Mutating a minibinder against a bacterial nitroreductase

The target is a putative NAD(P)H nitroreductase from bacteria.

Target sequence: MDAIELLKTRRSVPPALLSAPGPDAAQLETLLAIATRVPDHGKLHPWRFVIYQGAAREKAGQIVYDAFMTACPDAEEAARKKESTRFTLAPLVIGVVSTAANHVKIPLWEQELSAGAVCENLVIAAHALGFGASWLTGWMAYDERVLAKLGIGSHEKLAGFVHVGTPREAVPDRPRPKLEDLVTYYGQNAGN

Starting binder sequence: GYTRRQLIVAAFVAYLEYIEEKNVVLNKKEQLEVIKNYLVEEQGVEPDEAERIAKEVIKEFIG

Predicted structure:
């Protein structure tokens, strides 16, 4: 597929519409290699990955469910099902972890932007390989105790959970913002 | 525009995005209303047809 065509036509596929098969081992290696091809000041590599696949997805799902039930013991069945299946709907979930830390020259903000670039490159690569993907977070991405059980340390941040699988449906596109609302050409003012 | 199948899938995805953004869980009446409103307001579907499509979305994808 032409790269311009891919970038102009892809859109997120929610986990509920992702199914097996997920990427095999060679495809996963390709995804991760592409993901790390991003701007990275000082070659700090301020990101790493946690892979949830197979039974690990069920373990991650149970961790999230248990924390949810502790906070919301009277939750109705629909809420319980939503929380218990977050990590098991897609055959692969990739945790992109920001390891950004204070640095003498390289701002924390720029390190964190690099982690965001990793997340987006994963999404693009998944679609290029014929999969669908969604870059999500959720309440657990901001819960230090849950993240620790998911393999993400207290000094780290979760940049995203990227869900990857085979799309069950062609998802129609959605309205995109008008560029004229977002673009300013510097120095083009009244009186010109 | 969209075929009937495309409307069903788009409405289901809009529902998923709504409940995630609002951090809510909806009962069946609320699900129907959210999906129907999307179909009428965003897709221009006639209200009676939007209700039929919304019921189909719930039956097939939500349960």
């Amino acid at each position: 597929m032409d790269a311009i065509e891919l970038l102009k036509t892809r859109r997120s596929v929610p986990p509920a519409l992702l199914s097996a098969p997920g990427p095999d081992a060679a495809q996963l290696e390709t995804l991760l290699a592409i993901a790390t091809r991003v701007p990275d000041h000082g070659k700090l590599h301020p990101w790493r990955f946690v892979i949830y696949q197979g039974a690990a997805r069920e373990k991650a799902g149970q961790i999230v469910y248990d924390a949810f039930m502790t906070a919301c013991p009277d939750a109705e069945e629909a809420a319980r099902k939503k929380e218990s299946t977050r990590f098991t709907l897609a055959p692969l979930v990739i945790g992109v972890v920001s390891t950004a830390a204070n640095h003498v020259k390289i701002p924390l903000w720029e390190q964190e932007l690099s982690a965001g670039a990793v997340c987006e490159n994963l999404v693009i690569a998944a679609h290029a390989l014929g999969f669908g993907a969604s870059w999500l977070t959720g309440w657990m991405a901001y819960d230090e105790r849950v993240l620790a059980k998911l393999g993400i340390g207290s000094h780290e941040k979760l940049a995203g959970f990227v869900h990857v699988g085979t799309p069950r449906e062609a998802v129609p596109d959605r309205p995109r913002p008008k560029l004229e609302d977002l673009v300013t050409y510097y120095g083009q003012n009244a009186g010109n | 525009g969209y075929t009937r199948r495309q409307l069903i899938v788009a409405a289901f995805v809009a529902y998923l995005e709504y409940i995630e953004e609002k951090n809510v869980v909806l009962n069946k009446k609320e699900q129907l209303e959210v999906i129907k409103n999307y179909l009428v307001e965003e897709q221009g579907v006639e209200p009676d047809e939007a209700e039929r499509i919304a019921k189909e979305v719930i039956k097939e994808f939500i349960g």

All structures and binding outcomes here are computed predictions, and none has been measured in an experiment.

1. What does E17I, in the binder's first helix, do to the starting design? It is expected to hurt, and the parent sequence, meaning the best design so far, stays unchanged. Binder E17 forms salt bridges with target R11 and R174, whereas isoleucine only grazes R11. A hydrocarbon side chain cannot balance the charge of these arginines, which probably explains the loss.

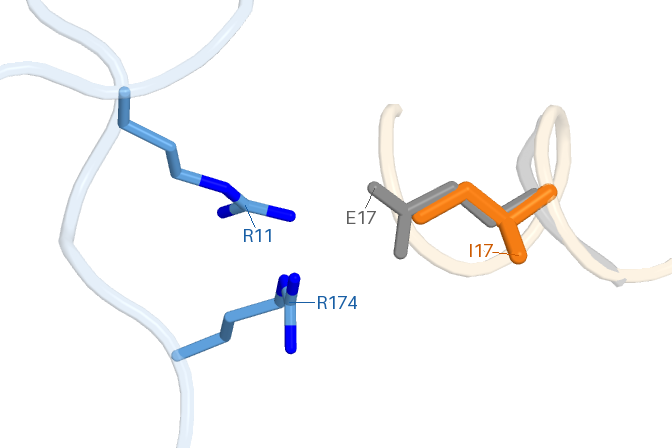
Binder mutation E17I beside target R11 and R174, with the old side chain in gray, the new one in orange and target residues in blue. The close-ups each come from a single predicted structure, whose polar contacts are dashed; the text goes by what most predictions agree on, which may be fewer bonds.

2. How does the binder fare with R5L+L16I, both in the first helix? This variant scores far below the parent sequence and is dropped. Binder R5 ordinarily pairs with target E169, and L16 rests against target P14, but the variant cannot be placed reliably on the target. Either the lost charge or isoleucine's branching close to the helix backbone could be responsible.

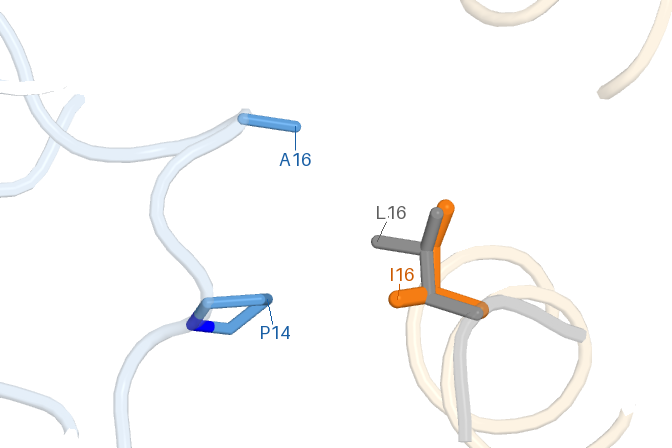
Binder mutation L16I with target P14 and A16.

3. What about Y2K+L16Y, which changes the binder's opening loop and first helix? The pair is predicted to be tolerated, with no real gain, so the parent sequence stands. K2 keeps the contact that Y2 makes with target P172 but loses the hydrogen bond to the backbone of target D173. Y16 lies against target P14 and also reaches P15. The two effects may cancel, or each may matter little.

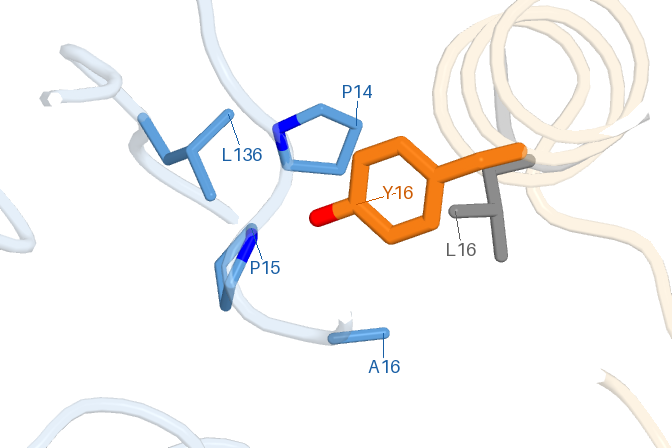
Binder mutation L16Y among target P14, P15, A16 and L136.

4. Suppose the first helix carries A10N+E17D: what follows? The result is a much poorer predicted binder, and it is set aside. In the parent sequence, A10 sits against target P172 and E17 pairs with target R11 and R174. The variant has no dependable bound arrangement to compare. Aspartate keeps the charge but has less reach, and both new residues suit a helix less well than those they replace, so either might contribute.

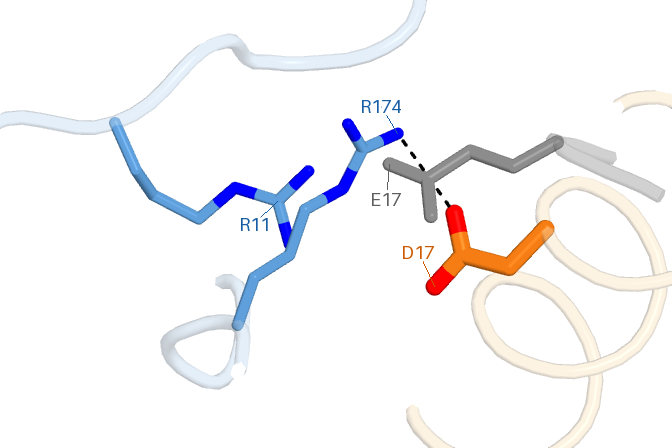
Binder mutation E17D near target R11 and R174.

5. What comes of R5E+V25Y, a charge reversal in the first helix and a larger residue in the loop after it? The combination is predicted to be advantageous and becomes the parent sequence. Binder V25 touches target A78 and A79, while Y25 spreads across target F68, A79, K82 and E83 and hydrogen bonds to E83. Position 5 gives up its salt bridge to target E169 and finds no lasting partner. Elsewhere, binder I19 gains packing and a backbone hydrogen bond with target K82, and binder I62 gains a backbone hydrogen bond to target K81. Binder E20 loses its salt bridge to K82, and binder E60 is no longer near the like charge of E169. The tyrosine looks a plausible source of the gain, but this variant does not isolate it.

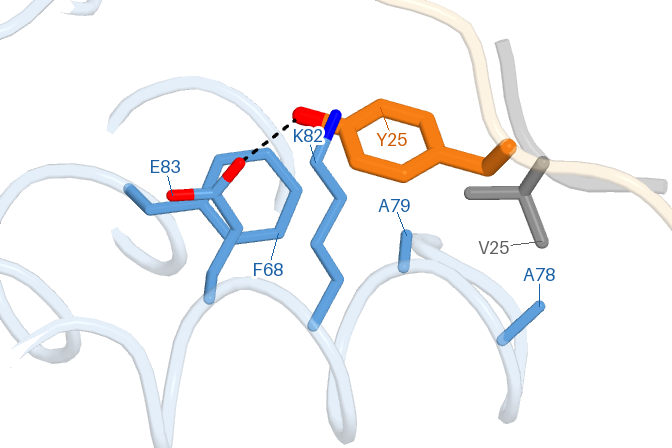
Binder mutation V25Y with target F68, A78, A79, K82 and E83.

6. Does F12Y, adding a hydroxyl in the first helix, change the prediction? It is expected to help, and it is carried forward. Binder F12 lies against target A16 and L17, whereas Y12 contacts only L17 and shows no new hydrogen bond to the target. The contacts do not account for the improvement.

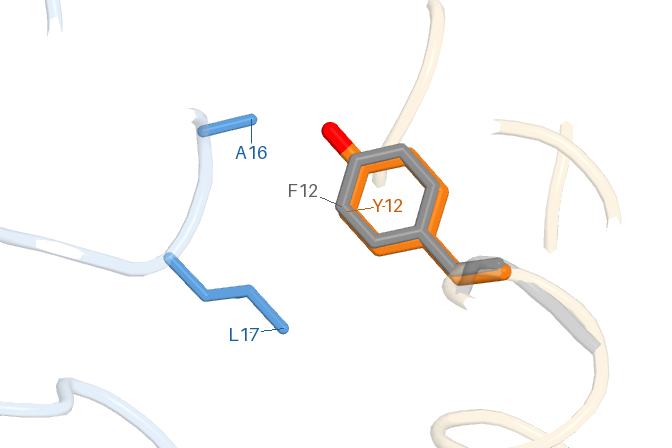
Binder mutation F12Y next to target A16 and L17.

7. What happens when Y25V returns the loop to valine? The variant scores about level with the parent sequence, which keeps Y25. The tyrosine, which by now also touches target A78, gives way to a side chain that reaches only A78 and A79, and the hydrogen bond to target E83 disappears. Binder N23 gains a hydrogen bond to target R86, which may compensate. The tyrosine's broad footprint is therefore dispensable here, a reason for caution in crediting it with the earlier gain.

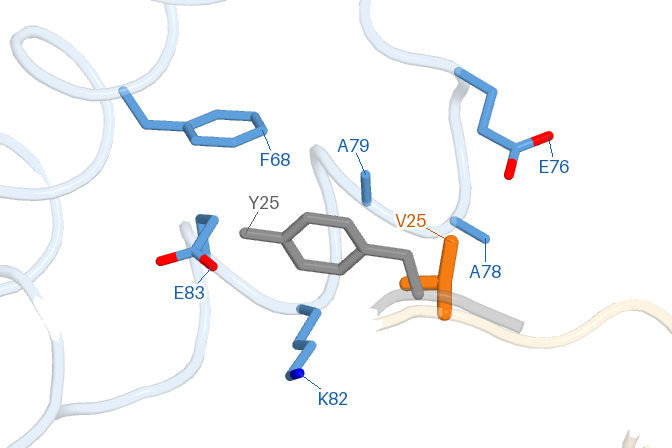
Binder mutation Y25V among target F68, E76, A78, A79, K82 and E83.

8. Where does V13P+L26Y, in the first helix and the following loop, leave the design? It is predicted to be severely damaging and is discarded. Binder V13 normally nestles against target P14 and V171, while L26 just brushes target A78. With both mutations, the binder's position becomes uncertain. Proline lacks the backbone NH needed for helical hydrogen bonding, making it the likelier cause, although L26Y is not tested alone.

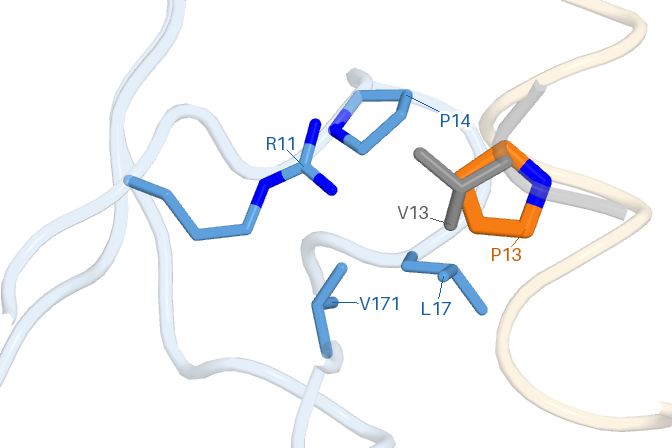
Binder mutation V13P, with the variant laid onto the pose of the parent sequence, near target R11, P14, L17 and V171.

9. How does L16A+I62K, in the first and third helices, compare? It scores far below the parent sequence, so neither mutation is kept. Binder L16 covers target P14 and A16, but alanine reaches only P14. At position 62, the backbone hydrogen bond to target K81 gives way to a glancing contact between lysines. Thinner packing or neighbouring positive charges could explain the fall, which comes despite new contacts of binder Y12 with target A16 and binder F61 with target L17.

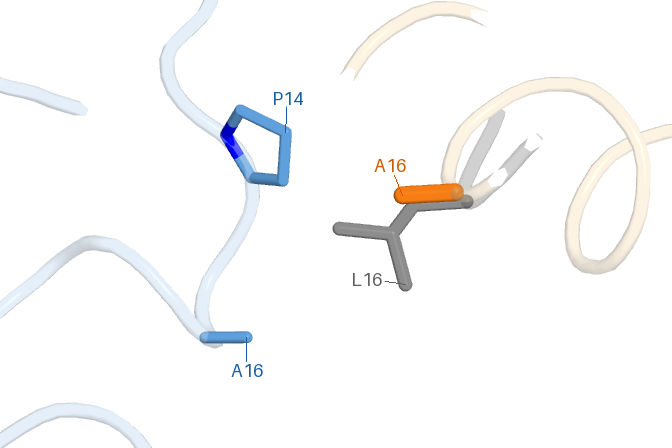
Binder mutation L16A beside target P14 and A16.

10. What is the effect of Q6I+V9L, about a turn apart on the first helix? The pair is expected to hurt greatly, and the parent sequence remains. Binder I6 presses against target P172, which Q6 only skims, and L9 contacts target E169 and P172 just as V9 does. These contacts leave the decline unexplained, and they show that added hydrophobic contact need not improve a design.

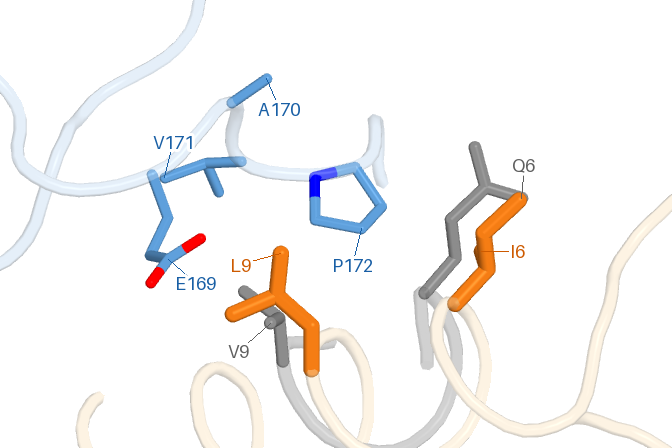
Binder mutations Q6I and V9L with target E169, A170, V171 and P172.

11. What if the loop and third helix change together, as Y25V+E56Q? This is predicted to be tolerated without benefit, and it is not adopted. Valine again keeps only target A78 and A79 from the tyrosine's patch, and binder N23 again hydrogen bonds to target R86. Binder Q6 also settles against target P172. Position 56 has no persistent target contact as either glutamate or glutamine, so its charge probably matters little.

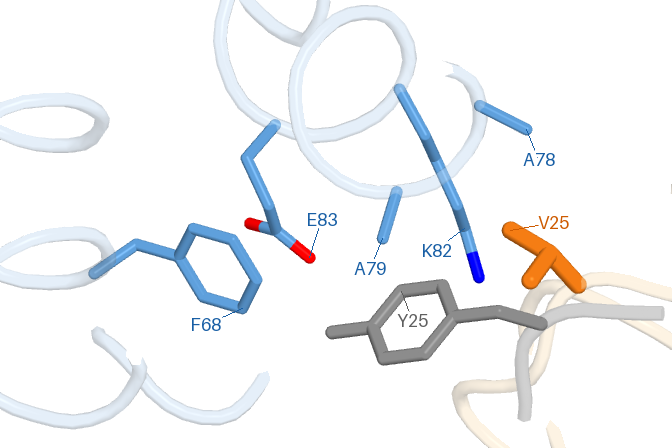
Binder mutation Y25V near target F68, A78, A79, K82 and E83.

12. How does the design respond to Y2L+E5R, near the binder's N terminus? It scores above the parent sequence and takes its place. R5 restores the salt bridge to target E169, while L2 stays against target P172 without tyrosine's hydrogen bond to the D173 backbone. Binder Q6, V9 and Y12 gain packing with target P172, V171 and A16, respectively. The recovered charge pair may help seat the helix, though its share cannot be separated from that of Y2L.

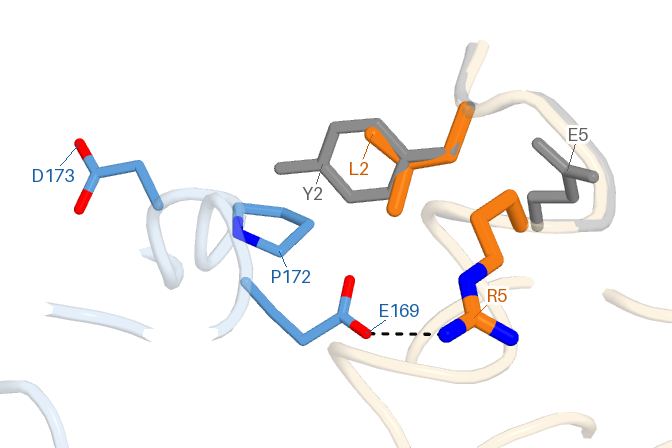
Binder mutations Y2L and E5R with target E169, P172 and D173.

13. What do the aromatic replacements E17W+Y25F, in the first helix and the next loop, bring? They give a far poorer predicted binder and are left behind. W17 trades the salt bridge with target R11 for packing against target P14 and L136. F25 touches only target A79 and K82 and has no hydroxyl to offer E83. Binder E20 regains its salt bridge to K82, but V9 loses target V171 and Y12 loses target A16. Since valine is tolerated at position 25 and E17I hurts alone, suspicion falls mainly on E17W.

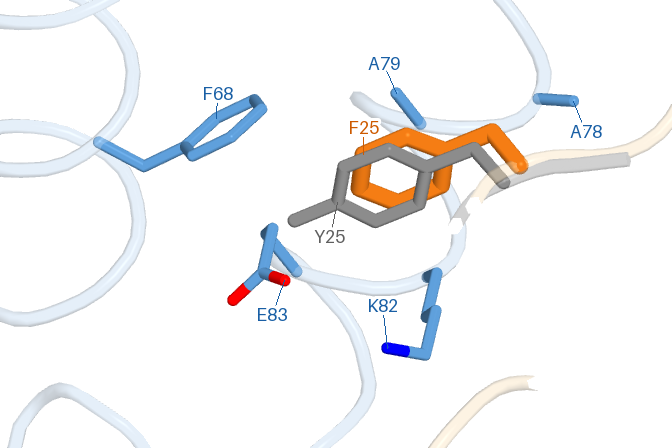
Binder mutation Y25F among target F68, A78, A79, K82 and E83.

14. What should we expect from L16R in the first helix? It is predicted to be highly damaging, so leucine stays. Arginine still touches target P14 but loses target A16. A charged group probably fits poorly against these nonpolar residues. Size alone seems a weaker explanation, because the variant carrying the bulky Y16 is tolerated.

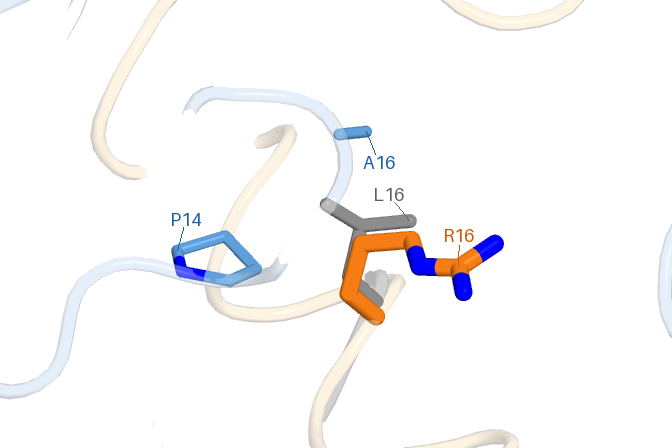
Binder mutation L16R next to target P14 and A16.

15. And E20V, one turn farther along that helix? This variant scores below the parent sequence and is not retained. Binder E20 forms a salt bridge with target R86, whereas valine makes only faint contact with target K82. Binder I19 also loses its packing against K82, and Y25 its packing against target E83. The glutamate appears to complement this basic patch and may help position its neighbours.

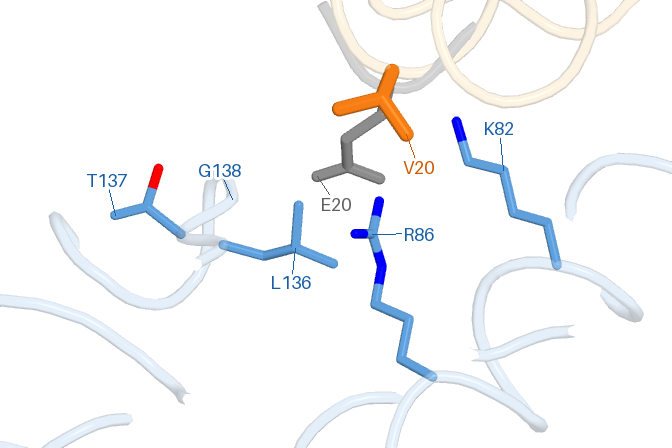
Binder mutation E20V with target K82, R86, L136, T137 and G138.

16. How does A10E+E20F, adding one acid to the first helix and removing another, turn out? It is expected to hurt badly, leaving the parent sequence in place. E10 keeps alanine's contact with target P172, leans on target R174 and forms salt bridges with R11 and R174. F20 lies against target K82 and R86 but cannot form the salt bridge. Meanwhile, binder L16, I19 and Y25 lose packing with target A16, K82 and E83, respectively. Losing E20 probably contributes, as with E20V, and the new salt bridges do not rescue the variant.

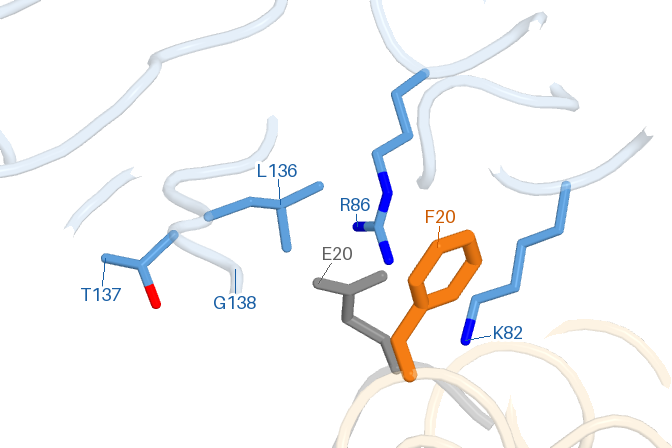
Binder mutation E20F near target K82, R86, L136, T137 and G138.

17. What difference does L2F make in the opening loop? It scores about the same as the parent sequence, which retains L2. Both side chains rest against target P172, suggesting that this contact accepts either an aliphatic or an aromatic partner.

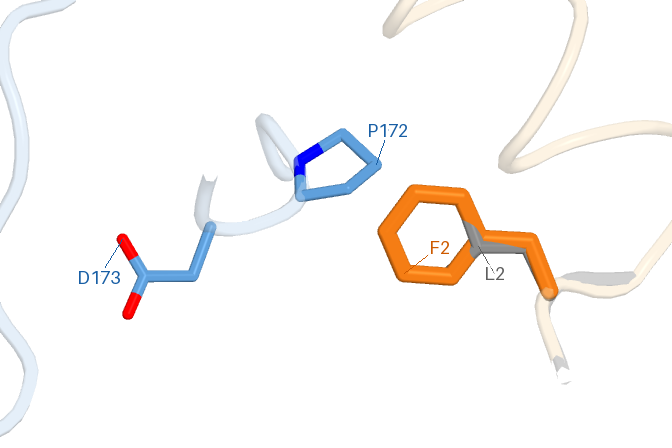
Binder mutation L2F beside target P172 and D173.

The best design is variant 12, a far better predicted binder than the starting sequence, with a confidently modelled interface. It carries Y2L+F12Y+V25Y, position 5 having returned to arginine.

Final binder sequence: GLTRRQLIVAAYVAYLEYIEEKNVYLNKKEQLEVIKNYLVEEQGVEPDEAERIAKEVIKEFIG

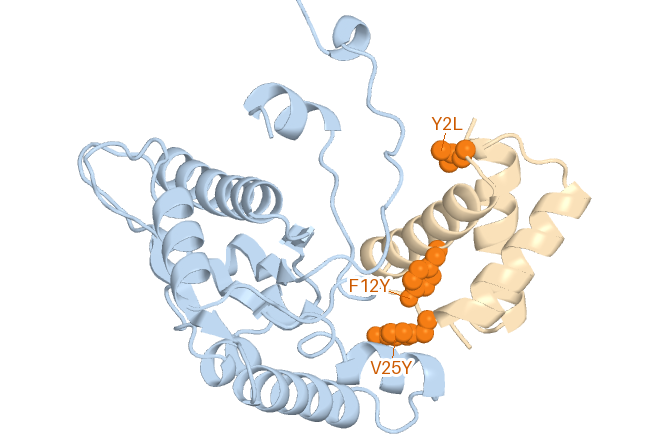
The whole final complex, with the target in pale blue, the binder in pale orange and the side chains that differ from the start as orange spheres.

What, then, does this target want from a binder? The predictions favor an intact first helix that lays a largely nonpolar face against two target loops. Binder V9, A10 and V13 meet the stretch around target V171 and P172, while Y12, V13 and L16 cover target P14, A16 and L17. Tyrosine is preferred to phenylalanine at position 12, and position 16 appears to suit a sizeable uncharged side chain.

Around that face, the predictions favor complementary charges: binder E17 with target R11, binder E20 with target R86 and, on less direct evidence, binder R5 with target E169. Binder positions 2 and 25 are more permissive, accepting leucine or phenylalanine at the former and tyrosine or valine at the latter. Binder E60 sits near the like charge of E169 in the final model, but no variant mutates it.

The clearest things to avoid are hydrophobic replacements for binder E17 or E20 and arginine at position 16. Paired mutations also argue, less decisively, against proline at 13, alanine or isoleucine at 16, aspartate at 17, isoleucine at 6, leucine at 5, and larger side chains at 9 and 10.